Biochemist: This site on the Tetracyclin repressor-like C-terminal domain-containing protein mixes greasy helical surface with charged side chains. How does a binder cover one without stranding the other?

The target: MLTDKLKSSLKNPKLNAWDSVNAYFDEAILNVSNKHRSMGCLLVNSLCESINYDKNMKKVVRGALSSIRKAIVARLKEAQSKGKLRKGVSVEFAADVLMNTLHGLRVNSRDGKNAKQLKELIKHSVNTLKK

The starting 80-residue minibinder: MSEFREVAEELARVKPKVKSRRFRRRFLIVISAVQLSDDPDQAEGFVRGLYEAWEDDGQREPPVVEVFRRLLRRLRRLRR

Structural biologist: Every structure and binding effect here comes from computation, not experiment. Substitutions are always in the binder, and each variant is compared with the reference, the best design so far.

Biochemist: Characterise the binding outcome of Ala33Leu + Gln35Leu.

Structural biologist: Greatly impaired predicted binding, with no reliable pose. Ala33 sits close to target Val60 and Ala64, where leucine may not fit. Gln35 lies against target Met1 and Leu2, but neither substitution can be blamed alone.

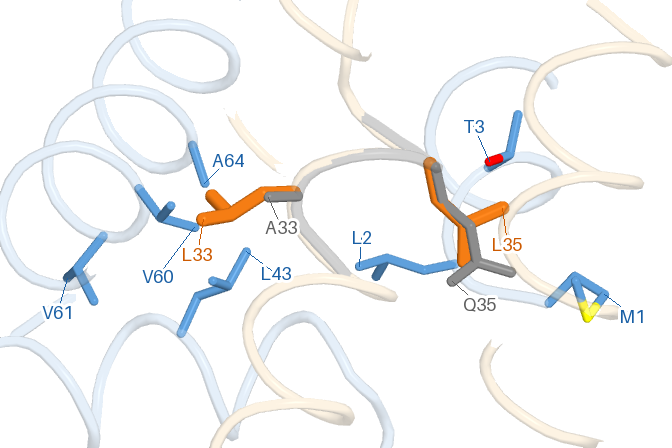
Ala33Leu + Gln35Leu overlaid on the reference pose near target Leu2, Val60 and Ala64, with old side chains gray, new ones orange and target residues blue. Dashes in these pictures mark polar contacts in a single prediction; the text counts only contacts that most of the models share.

Biochemist: Does binding rise after Ser32Ala + Glu66Arg?

Structural biologist: No, the prediction stays flat. Ala32 still touches target Met39 and Leu43, so serine's hydrogen bond to the Met39 backbone seems dispensable. Position 66 makes no lasting contact with either charge.

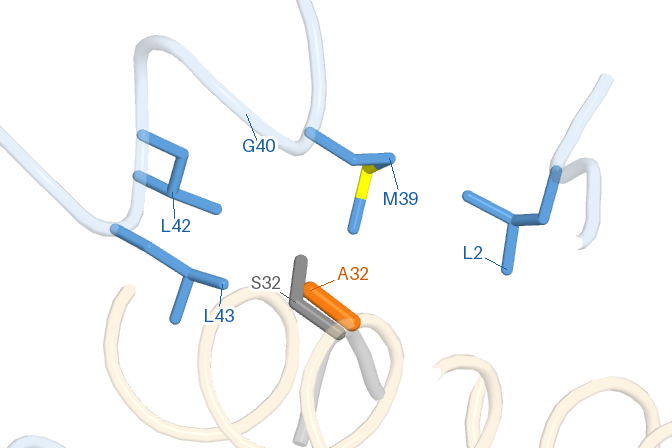
Ser32Ala beside target Met39 and Leu43.

Biochemist: What do you expect from Arg26Asn + Phe46Ile?

Structural biologist: Likely far weaker binding than the reference, and no dependable pose. Arg26 rests on target Tyr53 and Met57, and Phe46 covers target Val60 and Gly63. Branched isoleucine may poorly replace a flat ring over glycine.

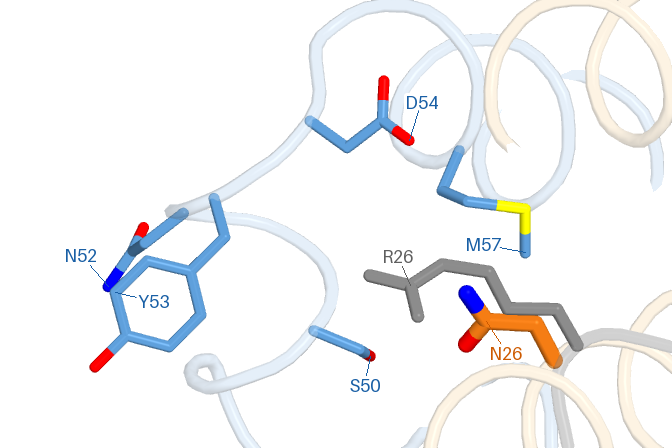
Arg26Asn near target Tyr53 and Met57.

Biochemist: Is Ile29Asn + Ser32Phe a poorer binder?

Structural biologist: Yes, far poorer in the prediction, with its placement uncertain. Ile29 nestles among target Leu42, Ser46, Tyr53 and Met57, a largely nonpolar patch unsuited to an amide. Phenylalanine may also overfill the space beside target Met39.

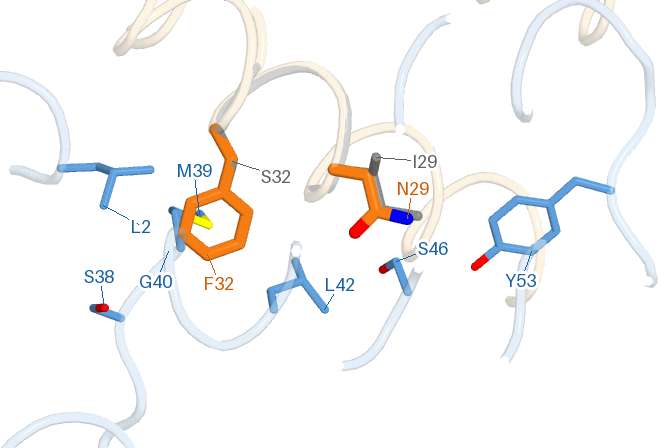
Ile29Asn + Ser32Phe overlaid on the reference pose near target Met39, Leu42 and Tyr53.

Biochemist: How does Arg26Asn + Leu36Ile affect affinity?

Structural biologist: Predicted affinity increases, making this the reference. Ile36 keeps leucine's contacts with target Leu2, Leu6, Ala64 and Ile68 and adds Ser67, while Phe46 gains target Ala64. Asn26 retains only target Met57. Its presence here suggests that Phe46Ile drove the earlier loss.

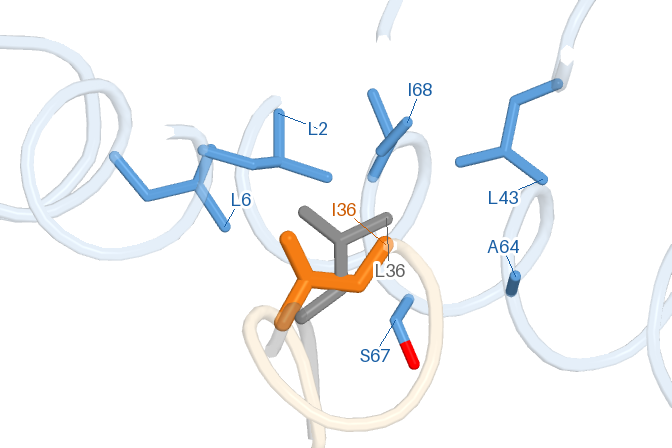
Leu36Ile among target Leu2, Leu6, Ala64, Ser67 and Ile68.

Biochemist: Would Phe46Met + Glu52Gln hurt how the binder sticks?

Structural biologist: Yes, it's predicted to hurt. Met46 reaches target Val60 and Ala64 but leaves Gly63, perhaps because a flexible chain covers less than a ring. Position 52 only grazes target Asn56 either way.

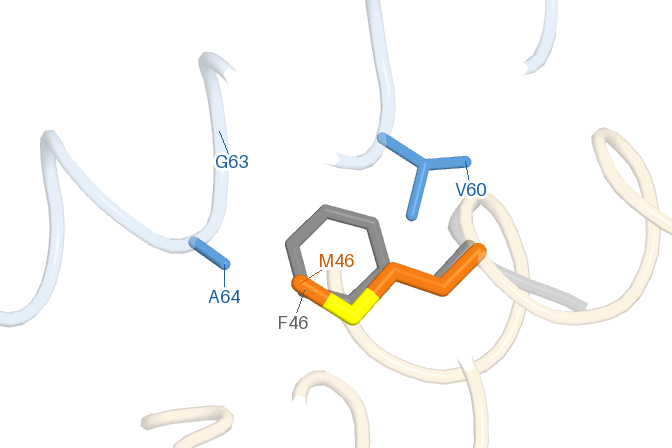
Phe46Met against target Val60, Gly63 and Ala64.

Biochemist: Characterise the outcome of Arg25His + Ile36Trp + Asp38Ala.

Structural biologist: Essentially unchanged predicted binding. Arg25 gives up its salt bridge to target Glu49, and Asp38 those to target Lys11 and Lys70. However, His25 touches target Leu42, and Trp36 extends to target Lys7, Leu10 and Tyr24. New packing may offset the lost charge pairs.

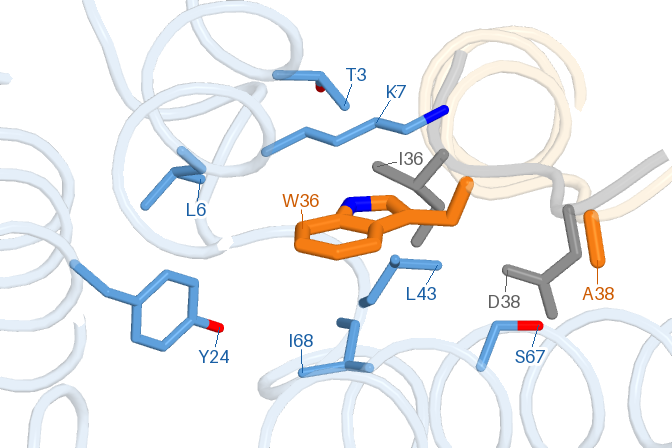
Ile36Trp + Asp38Ala near target Leu6, Lys7, Tyr24 and Ile68.

Biochemist: Does binding rise after Ser37Ala + Gly49Leu?

Structural biologist: Yes, it is predicted to rise, and this becomes the reference. Gly49 hardly reaches the target, whereas Leu49 lies against its Asn56, Lys59 and Val60. Filling that gap, and perhaps steadying the binder's third helix, plausibly explains the gain. Position 37 makes no persistent contact here.

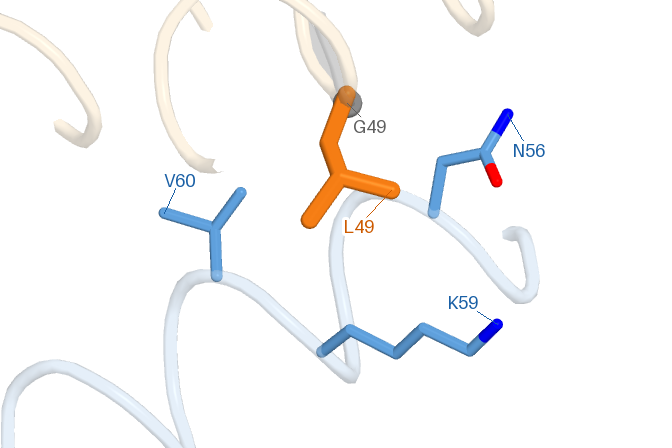
Gly49Leu beside target Asn56, Lys59 and Val60.

Biochemist: What is expected of Met1Gln + Asn26Val + Ile31Val?

Structural biologist: Likely much worse binding than the reference. Val26 still touches target Met57, and positions 1 and 31 contribute little contact. Ile29 loses target Met57 and Phe46 loses target Ala64, but these shifts hardly explain so large a drop.

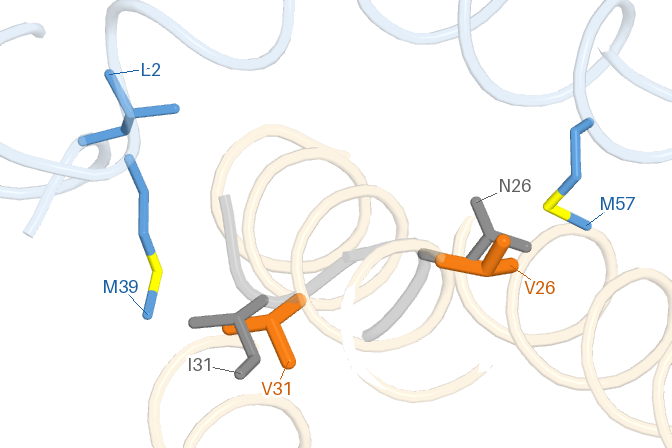
Asn26Val + Ile31Val near target Leu2, Met39 and Met57.

Biochemist: Is Leu28Val + Leu50Phe a poorer binder?

Structural biologist: Yes, much poorer by prediction. Val28 actually gains packing on target Met39 and Leu42, and Phe50 on target Met57, although Val30 loses target Val60. The contacts leave the result unexplained; the binder's own helix packing might suffer.

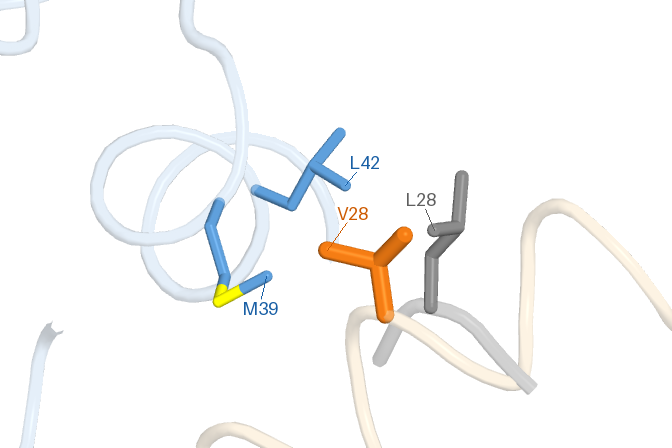
Leu28Val beside target Met39 and Leu42.

Biochemist: Evaluate the effect of Ile29Glu + Val30Ala + Leu50Ser on affinity.

Structural biologist: Computed affinity falls sharply, and no convincing pose emerges. Glu29 would bring a charge to target Leu42 and Met57, Ala30 offers less cover for target Val60, and Ser50 removes more hydrophobic bulk. All three could contribute.

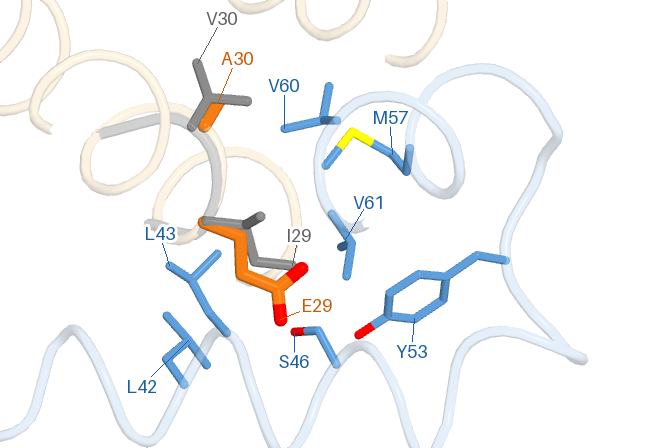
Ile29Glu + Val30Ala overlaid on the reference pose near target Leu42, Met57 and Val60.

Biochemist: Would Ile31Phe + Gln35Leu hurt binding?

Structural biologist: Yes, the model says it would. Position 35 trades target Leu2 for Met1, while position 31 stays off the interface. Leucine may suit this chain end less than glutamine, but the contacts give no clear cause.

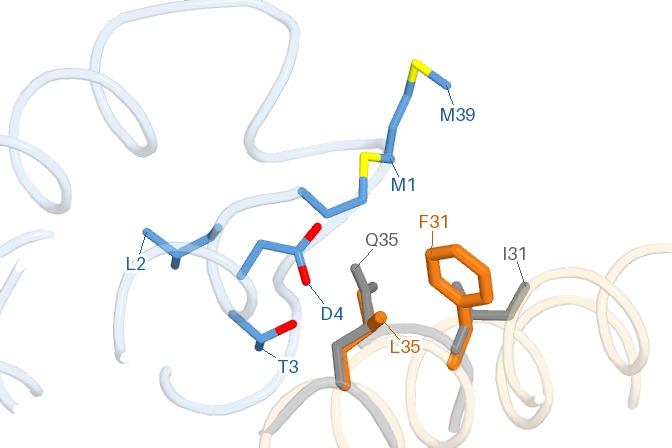
Ile31Phe + Gln35Leu near target Met1, Leu2 and Met39.

Biochemist: Characterise the outcome of Phe4Ala + Pro40Ala + Asp56Arg.

Structural biologist: Improved predicted binding, so this is now the reference. Arg56 forms a salt bridge with target Asp54, where aspartate offered a like charge. Ala4 newly packs against target Leu2, which Ala40 brushes. Arg25 also gains a hydrogen bond to target Tyr53, and Gln35 a backbone one to target Lys5. The charge reversal is an appealing explanation, but it isn't isolated.

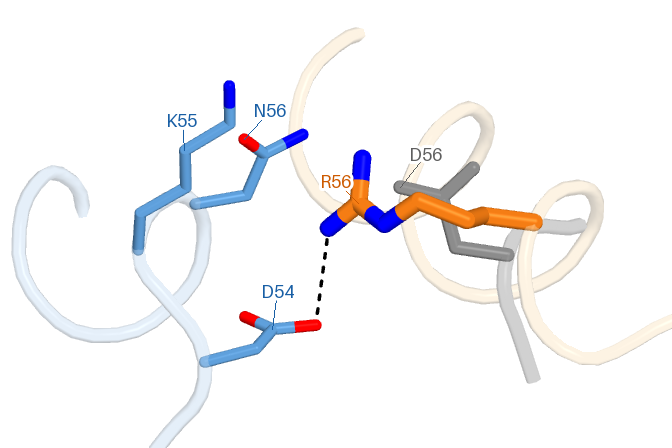
Asp56Arg beside target Asp54, Lys55 and Asn56.

Biochemist: Does binding rise after Leu28Asp + Phe46Ser?

Structural biologist: No, the prediction falls. Ser46 keeps target Val60 but uncovers Gly63 and Ala64, probably wasting hydrophobic surface. Position 28 remains marginal to target Leu42, and Gln35 loses its hold on target Lys5.

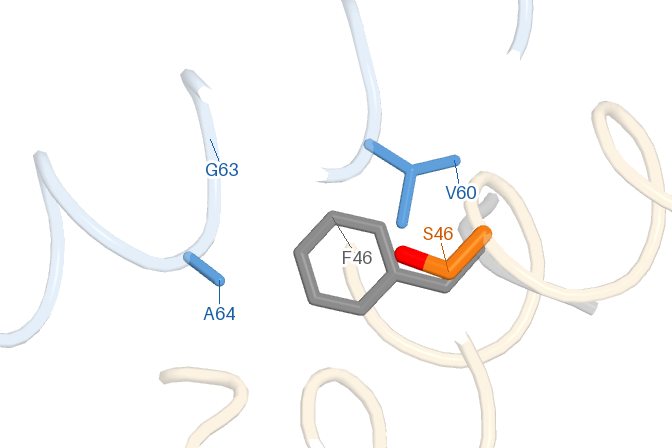
Phe46Ser facing target Val60, Gly63 and Ala64.

Biochemist: What should I expect from Ser2Glu + Asp38Val + Gln42Ser?

Structural biologist: Likely a severe loss of binding against the reference. Ser2's hydrogen bond to target Asp4 disappears, as do Asp38's links to target Ser67 and Lys70 and Gln42's to target Ser67 and the Gly63 backbone. Since an earlier variant tolerates Asp38Ala, the combined loss may matter most.

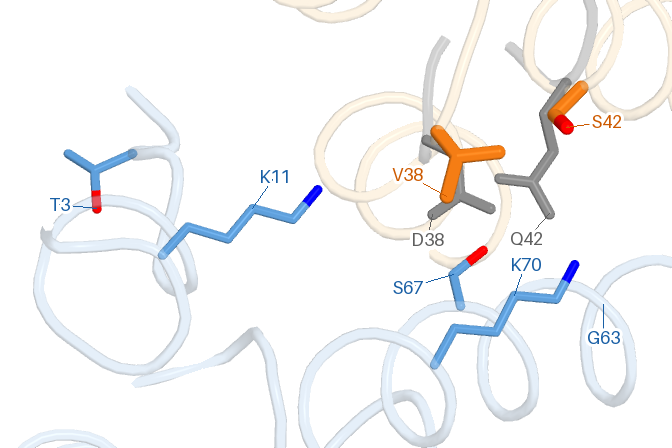
Asp38Val + Gln42Ser near target Gly63, Ser67 and Lys70.

Biochemist: Is Arg5His + Gln35Asn + Asp38Thr a poorer binder?

Structural biologist: Yes, it is modelled as poorer. Asn35 lacks glutamine's backbone hydrogen bonds to target Asp4 and Lys5, possibly because the shorter side chain changes local packing. Neutral Thr38 forfeits the salt bridge to target Lys70 and the bond to Ser67. Position 5 has little contact to lose.

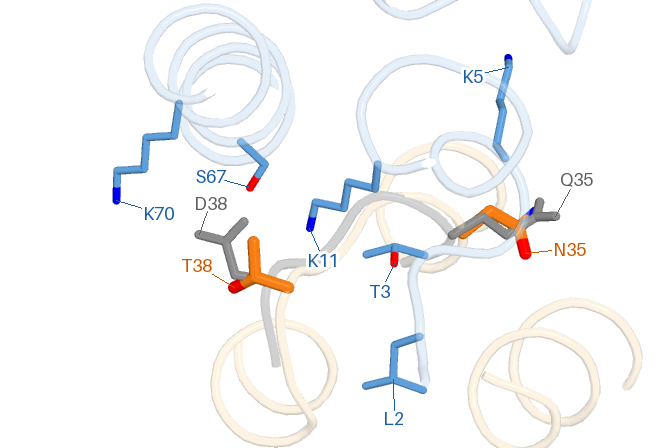
Gln35Asn + Asp38Thr near target Lys5, Ser67 and Lys70.

Biochemist: How does Ala4Phe + Ile36Leu + Phe46Ser affect affinity?

Structural biologist: Predicted affinity decreases. Phe4 leaves target Leu2, and Leu36 keeps target Leu6 and Ile68 but drops Lys5 and Ala64. Ser46 again exposes target Gly63 and Ala64, making it a recurring suspect.

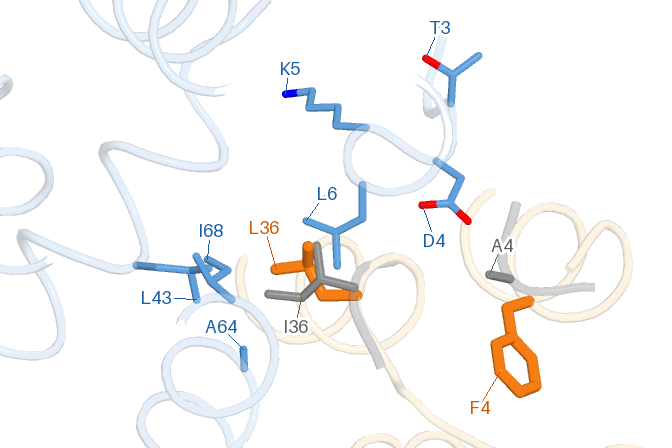
Ala4Phe + Ile36Leu near target Lys5, Leu6, Ala64 and Ile68.

Biochemist: Would Ile36Leu + Ala53Ser hurt binding?

Structural biologist: No, likely no real effect in the model, so the reference stays. Leu36 again loses target Lys5 and Ala64, but its backbone bonds to target Ser67, and Ser53 adds a hydrogen bond to target Asp54. Either these compensate, or leucine and isoleucine serve about equally.

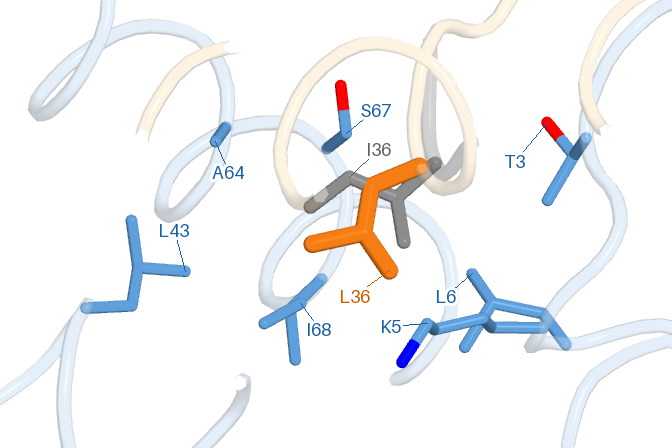
Ile36Leu among target Leu6, Ala64, Ser67 and Ile68.

Biochemist: Which design comes out best overall?

Structural biologist: The one carrying Phe4Ala + Arg26Asn + Leu36Ile + Ser37Ala + Pro40Ala + Gly49Leu + Asp56Arg. It is predicted to bind far better than the start, with a confidently modelled interface.

Its sequence: MSEAREVAEELARVKPKVKSRRFRRNFLIVISAVQIADDADQAEGFVRLLYEAWERDGQREPPVVEVFRRLLRRLRRLRR

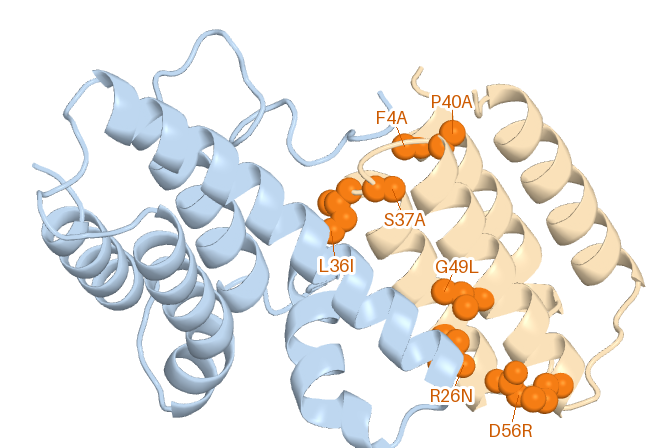
The whole final complex, with the target pale blue, the binder pale orange and side chains that differ from the start as orange spheres.

Biochemist: So what does this target want from a binder?

Structural biologist: The predictions favor a hydrophobic centre: Ile29 against target Leu42, Tyr53 and Met57, Val30 and Leu49 around target Val60, and Phe46's ring over target Gly63 and Ala64. Position 36 suits a sizeable hydrophobic side chain near target Leu6 and Ile68, while 32 and 33 seem best kept small.

Around that centre they favor matched polar partners: Arg25 for target Glu49, Arg56 for target Asp54, Asp38 for target Lys70, Gln42 for target Ser67, and Gln35 alongside the target's N-terminal backbone. They argue against polar residues at 29, replacing the ring at 46, and stripping several polar contacts without adding packing. Because the substitutions come in groups, each preference remains an inference.